The site targeted here poses a mixed chemical problem. It is built from helices and a loop, and it offers oily side chains, charged groups and exposed backbone close together. A binder has to cover the nonpolar surface without leaving polar groups stripped of water and short of a partner. The target is a glycosyl transferase family 28 C-terminal domain-containing protein from Viridiplantae, possibly just one domain of it, and the binder is a three-helix miniprotein of 64 residues. All structures and effects below come from a predictive model, and real binding may differ.

Target sequence: MPDAEEAEGSRARRGAVVPGGGDGGESGAARDSRNVFVTVGTTSFDALIEAMDCASVVATLRAKGYTSLTLQIGRGLYLPRNIVPPGASRAVLRGGGSVGEGAADEDNDEGRDEFVVEYFDFKPSLEQSMRWAALVVSHAGAGSVFEALGLRRPLLVVVNETLMGNHQVELAEELAGRGHLQWCTPADLKHALVAFEPKGLTTYTPGNPVKLAAAFDTLLG

Starting binder sequence: LTEILKRLASEVVNASPQMSKEELKELEDKVKELLARVRKHNHHHDDVENLEFMIRMLRFFIES

Here is the predicted structure of the unmutated complex.
């Protein structure tokens, strides 16, 4: 009869699997993953990806306590070649320590100072990416914006000023005026990331289409 | 009317993500009809602006 420990793999484990072992428990419970998810939906927004593809932007994210950056580039042609080696879709950045004094990032994980950067073009769904994100940086497409807000993700919207009709700024200003998100252009991205305060954001509550339609029916009489 | 249209402009933004394209087009038609009435009878600048904003947002959601 196989022992129970084998059935569940090597559980027990007793000590061998003690996370954080010994007193390092608290220090071994290092930061949870704090991913920044950048998305352009099903479109191309090379200016956003290019703005993110910058060592000083990565340094800013690390200083604010983020642990990884995921770039969803959609139909874009720009690959983030400054922060991911050519031919790869993922890089692990080590060292770099307390650039900018790291005071806010007083994490004491000795020997552990990794930052993961990766990118992809499409997945069947971005829901999991958004659920795991500590910050979503999104183009101003309505689908992406309201998916992130509905999942209660801290949201920075980057508008693409070159798109026709450009109602993106109008949408972004309306939602920002209600406190649901912050927004910027690609040129201001680094400053917007420095200033981003997720704790100040107001929760988004979906509207009521039935009541909305009825209100117009009443006005039209 | 103006305060009602300000609230409805906000609700267009909040409710549109949950609407089908057919529902959005139907609402757009209603907003356009109200805009025509306001232009013909009311002429209030803020009312026209709020209704035009709603149409722009509905088109944005339809085309997204």

Residues numbered up to 64 belong to the binder, and higher numbers to the target. Binder helix 1 runs from the target's L219 and F216 toward R178 and the loop spanning Y204 to N208. Helix 2 lies against the target helix carrying L212, F216 and L220, while helix 3 covers F146, H167, E170 and L171. Each mutant is compared with the baseline, meaning the best design so far.

The first mutant is N14D, in helix 1, and predicted affinity rises. The asparagine hydrogen-bonds to the target's R178, and its backbone bonds to Y204 and G207. Aspartate keeps those backbone bonds, settles against Y204 and turns the link to R178 into a salt bridge. The likely benefit is a negative charge beside the arginine with almost no change in shape. N14D enters the baseline.

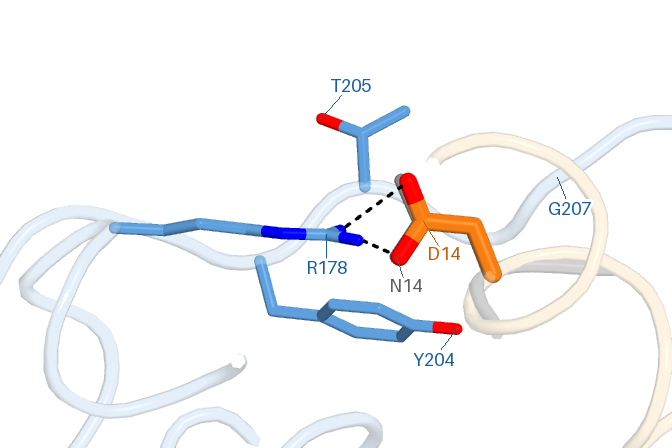
N14D beside target R178, Y204 and G207, with the old side chain gray, the new one orange and the target's residues blue. Throughout, dashed lines are the polar contacts of just the one model drawn; the discussion ignores those that don't recur across predictions.

With P17A, K30E, R37W and M54S together, predicted affinity falls sharply. A17 still meets the target's F146, but E30 replaces a salt bridge to D217 with a like charge beside it. W37 gives up the arginine's hold on L220, S54 no longer reaches F216, and D14 loses its backbone bonds to the target loop. Charge repulsion and lost nonpolar cover are both plausible causes, though neither is isolated.

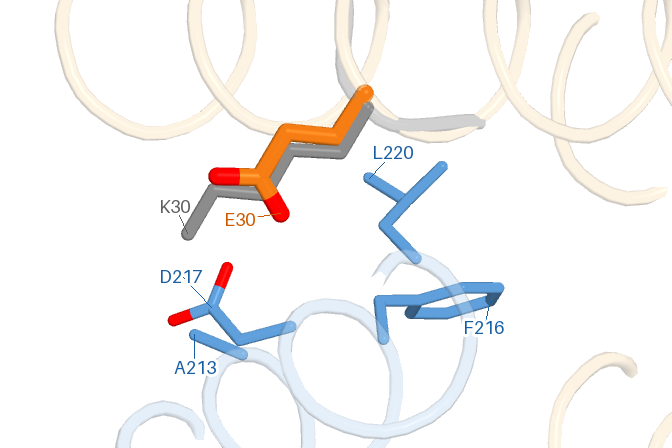
K30E near target F216, D217 and L220.

A15V, in helix 1, lowers predicted affinity. The alanine sits against the target's G207 and P209, and valine reaches N208 and L212 as well. However, D14 loses its packing against Y204, and L27 leaves L212. A branched side chain seems to crowd this spot and displace its neighbors, so touching more of the target need not mean a better fit.

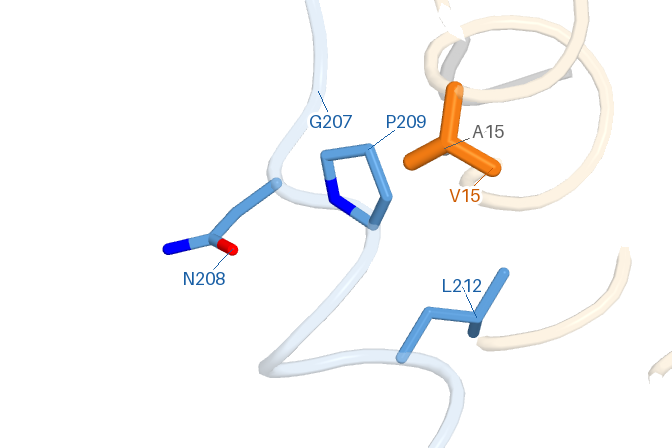
A15V beside target G207, N208, P209 and L212.

Combining V13Y, A15I, P17D and E33N brings a large fall in predicted affinity. Y13 extends from the target's R178 to L171 and E174, while I15 spreads along the loop as valine did. D17 puts a charge against the ring of F146, and N33 scarcely reaches L220. D14 again loses its packing with Y204, which fits crowding at position 15, although any of the substitutions could contribute.

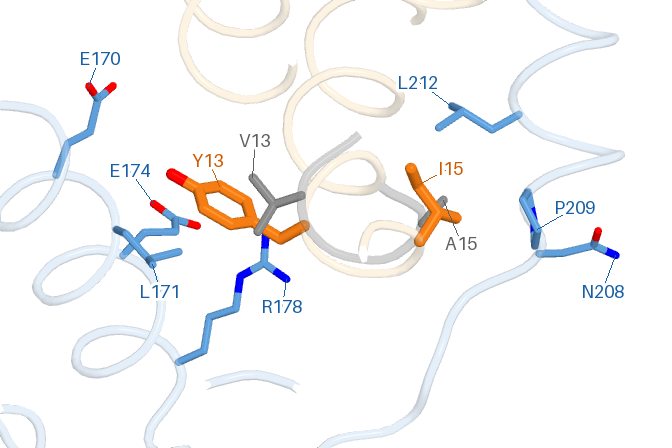
V13Y and A15I among target L171, E174, R178, P209 and L212.

Predicted affinity falls for L51K, in helix 3. The leucine only grazes the target's F216, and lysine makes no lasting contact. Elsewhere, L8 loses A215 and V12 gains F216. These small changes do not explain the result well; the leucine may help hold the binder's own helices together.

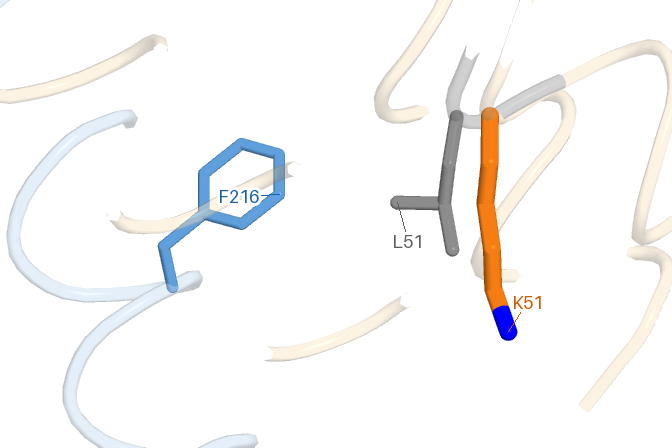
L51K near target F216.

R37Q, in helix 2, leaves predicted affinity about the same. The arginine lies against the target's L220 and hydrogen-bonds to its backbone, whereas glutamine just brushes L219 and L220. That bond apparently adds little, perhaps because water can replace it at the edge of the site. The baseline keeps R37.

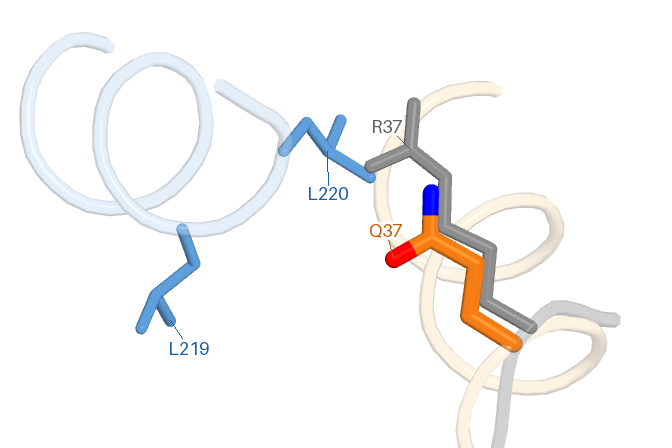
R37Q beside target L219 and L220.

For K30V, also in helix 2, predicted affinity again holds about steady. Valine gives up the salt bridge to the target's D217 but keeps the lysine's contacts with F216 and L220. The charge pair therefore looks dispensable when nonpolar contact remains, and it seems to matter less than the one at position 14. K30 stays in the baseline.

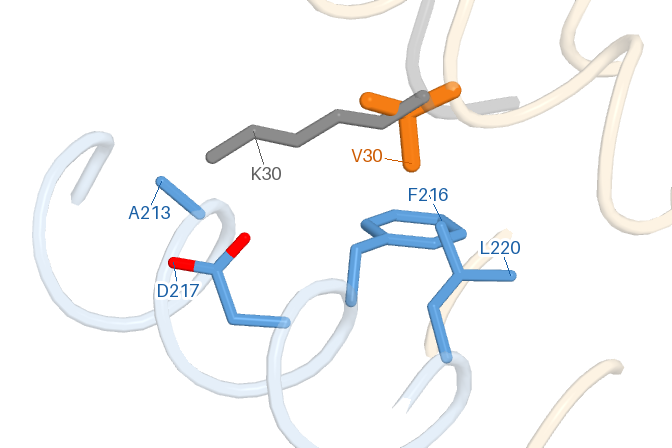
K30V beside target F216, D217 and L220.

The next mutant carries I4T, A9V, S10P and H45P, and its predicted affinity rises. T4 keeps the contact with the target's L219, V9 comes just within reach of E174, and position 45 remains away from the interface. P10 rests against R178 in place of the serine's hydrogen bonds. Nearby, V12 gains F216, V13 gains L175, and D14 now bonds to Y204 through its side chain, while K30 leaves F216. Helix 1 may be seated more favorably, but no single substitution can take the credit. All four join N14D in the baseline.

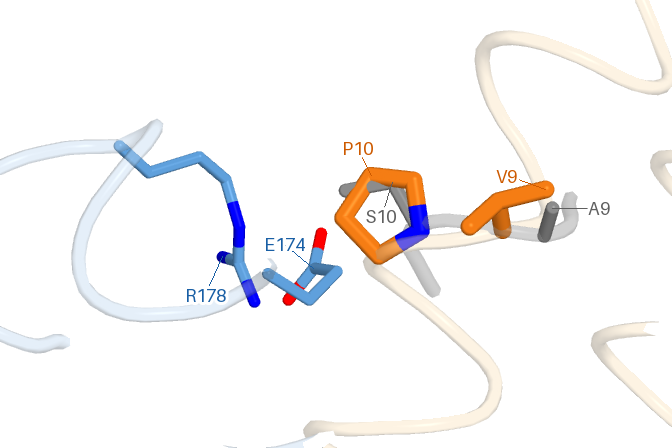
S10P and A9V near target E174 and R178.

Predicted affinity drops steeply with L8A, V31L, L34Q and M54A, all at binder positions around the target's F216. L31 still touches the ring, as does A8, which loses A215. Q34 retains L220 but lets go of F216 and L219, and A54 falls short of the target. Several helices converge on this hydrophobic patch, and thinning their cover probably explains much of the loss.

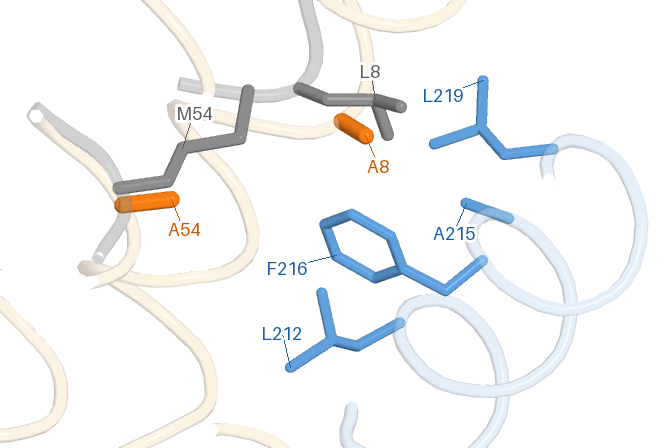
L8A and M54A near target L212, A215, F216 and L219.

P10V, Q18R, K30S and L51I together reduce predicted affinity. V10 still rests on the target's R178. R18 preserves the glutamine's hydrogen bond to the G207 backbone but loses P209. S30 gives up the D217 salt bridge and most of its contact with L220, and I51 no longer brushes F216. Several small packing losses may be adding up, since losing the salt bridge was tolerated in K30V.

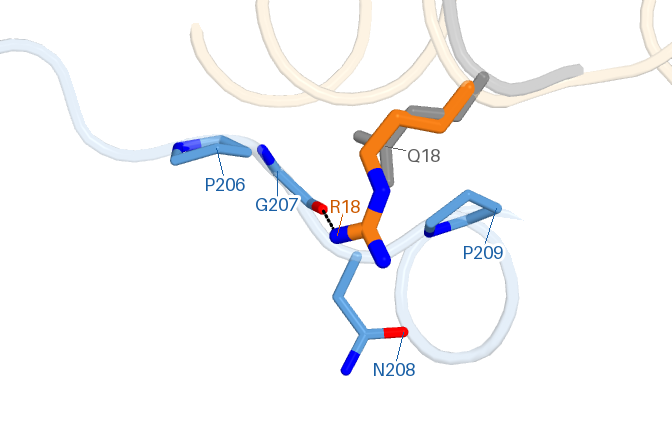
Q18R beside target P206, G207, N208 and P209.

A mutant with L34E, R56K, M57W and F60L shows a large fall in predicted affinity. E34 loses the target's F216 and brings a carboxylate up to L219 and L220, a poor chemical match. In helix 3, K56 keeps the salt bridge to E170 but loses H167, and L60 keeps the phenylalanine's partners. W57 spreads across F146, L171, E174 and L175. Its wider reach does not rescue the combination, and its bulk may help unseat helix 1, where T4, L8 and P10 lose contacts.

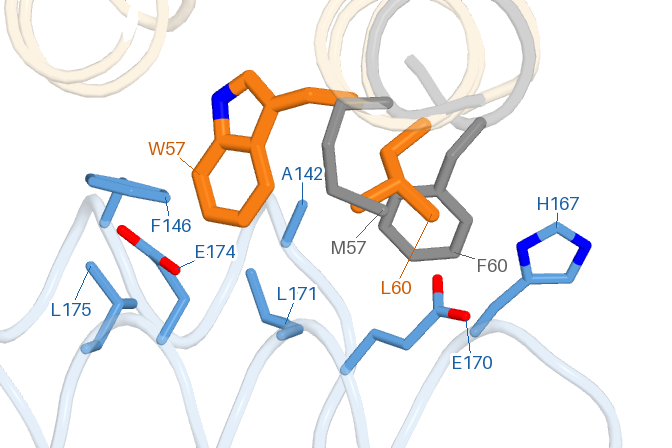
M57W and F60L among target F146, H167, E170, L171 and L175.

E11G, P17F, R37F and R56Y also send predicted affinity far down. Position 11 hardly meets the target before or after, though glycine tends to destabilize a helix. F17 adds the target's A142 and G143 to its contact with F146, while F37 loses L220. Y56 hydrogen-bonds to H167 but forfeits the salt bridge with E170. A weaker helix, crowding at position 17 or the lost charge pair could each be responsible.

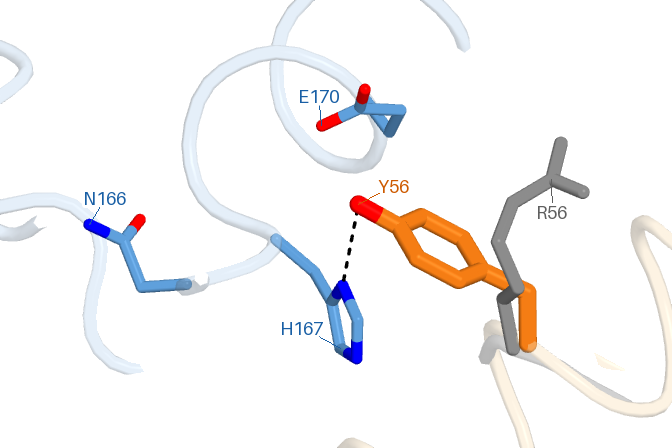
R56Y beside target N166, H167 and E170.

On its own, D14L causes a steep fall in predicted affinity. Leucine still lies against the target's R178 and Y204, and the backbone bond to G207 survives. The salt bridge and the hydrogen bond to Y204 are gone, and V12 and A15 lose hydrophobic contacts. Together with N14D, this suggests that the position needs a polar partner for these groups, preferably a negative one.

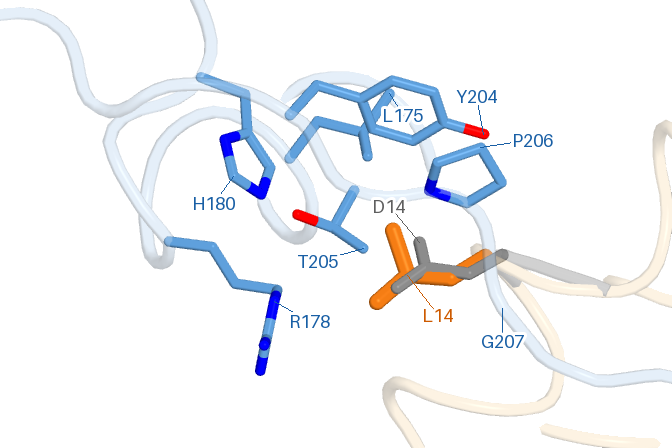
D14L among target R178, Y204 and G207.

When D14F is combined with L34K, R37P and F53L, predicted affinity falls heavily. F14 touches the target's L175, R178, H180 and Y204 but, like leucine, cannot make the aspartate's polar bonds. K34 bonds to the L219 backbone while losing F216, P37 leaves the target and may distort helix 2, and L53 loses E174. The result agrees with D14L, although the other substitutions may share the blame.

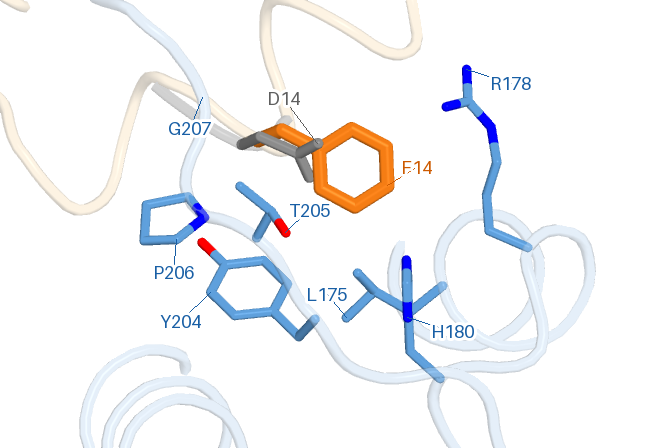
D14F among target L175, R178, H180 and Y204.

For L5D, L8F, M19Q and R56H, predicted affinity falls sharply, and the model cannot place the binder with any certainty. The new contacts are therefore unknown. In the baseline, L5 skims the target's L219, L8 sits against A215 and F216, M19 covers P209, and R56 pairs with E170. Adding charge and bulk to the nonpolar face of helix 1 might disrupt either the fold or the fit.

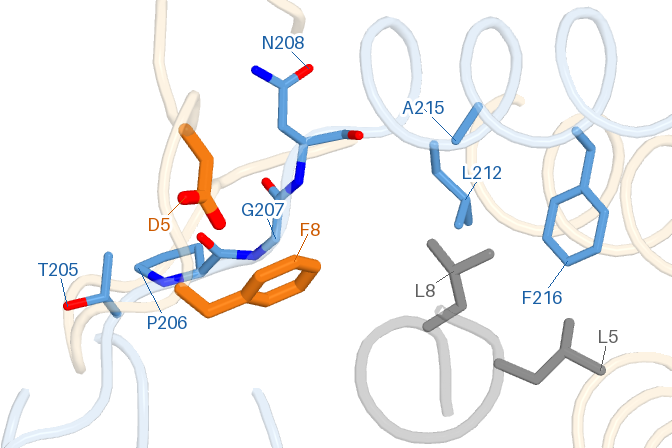
L8F and L5D near target L212, A215 and F216, with the mutant laid onto the baseline's pose.

Predicted affinity falls with L1R, V31A, M57H and F61Y. R1 remains at the fringe, A31 still touches the target's F216, and Y61 keeps A142 and F146. H57 gains a hydrogen bond to H167 but gives up the methionine's contacts with E170 and L171, and L34 slips off F216. Lost nonpolar packing may outweigh the new bond, though the substitutions are not tested separately.

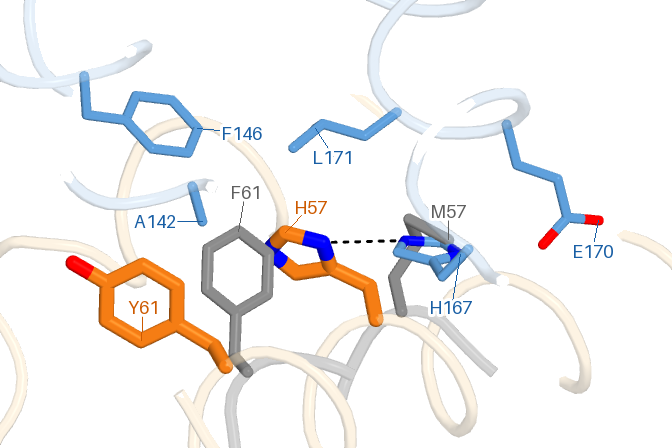
M57H and F61Y near target A142, F146, H167, E170 and L171.

The best design overall carries I4T, A9V, S10P, N14D and H45P. Its predicted affinity is far above that of the starting binder, and its interface is modelled with confidence.

Final binder sequence: LTETLKRLVPEVVDASPQMSKEELKELEDKVKELLARVRKHNHHPDDVENLEFMIRMLRFFIES

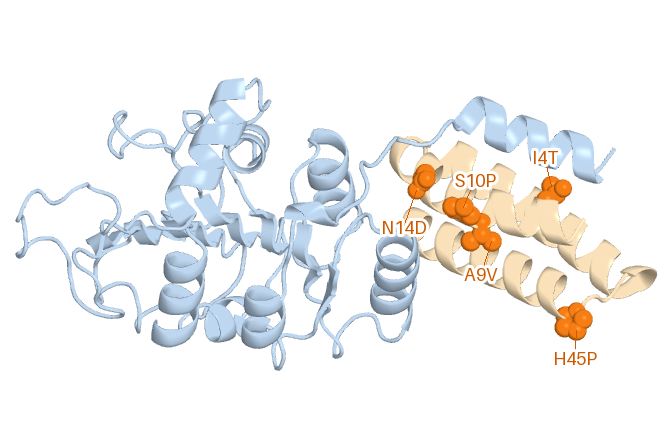
The whole final complex, with the target pale blue, the binder pale orange and the side chains that differ from the start as orange spheres.

The predictions favor a binder that pairs a well-placed charge with closely fitted nonpolar surfaces. The clearest preference is for aspartate at binder position 14, facing the target's R178 and Y204, with a backbone bond to G207. Next to it, position 15 does best as a small alanine, and Q18 and M19 cover the target's G207 and P209. Hydrophobic side chains at binder positions 8, 12, 27, 31, 34 and 54 surround the target's F216. On helix 3, M57, F60 and F61 cover the target's L171 and F146, while R56 pairs with E170. Support for these last two groups comes from their contacts and from combined mutants, so individual requirements are less certain.

At the edge, the predictions tolerate V30 or Q37 in place of the binder's basic residues. They disfavor a nonpolar side chain at position 14, branching at 15 and lysine at 51. More tentatively, they argue against an acid beside the target's D217, polar residues at binder position 34, and bulky additions that gain contacts while displacing their neighbors.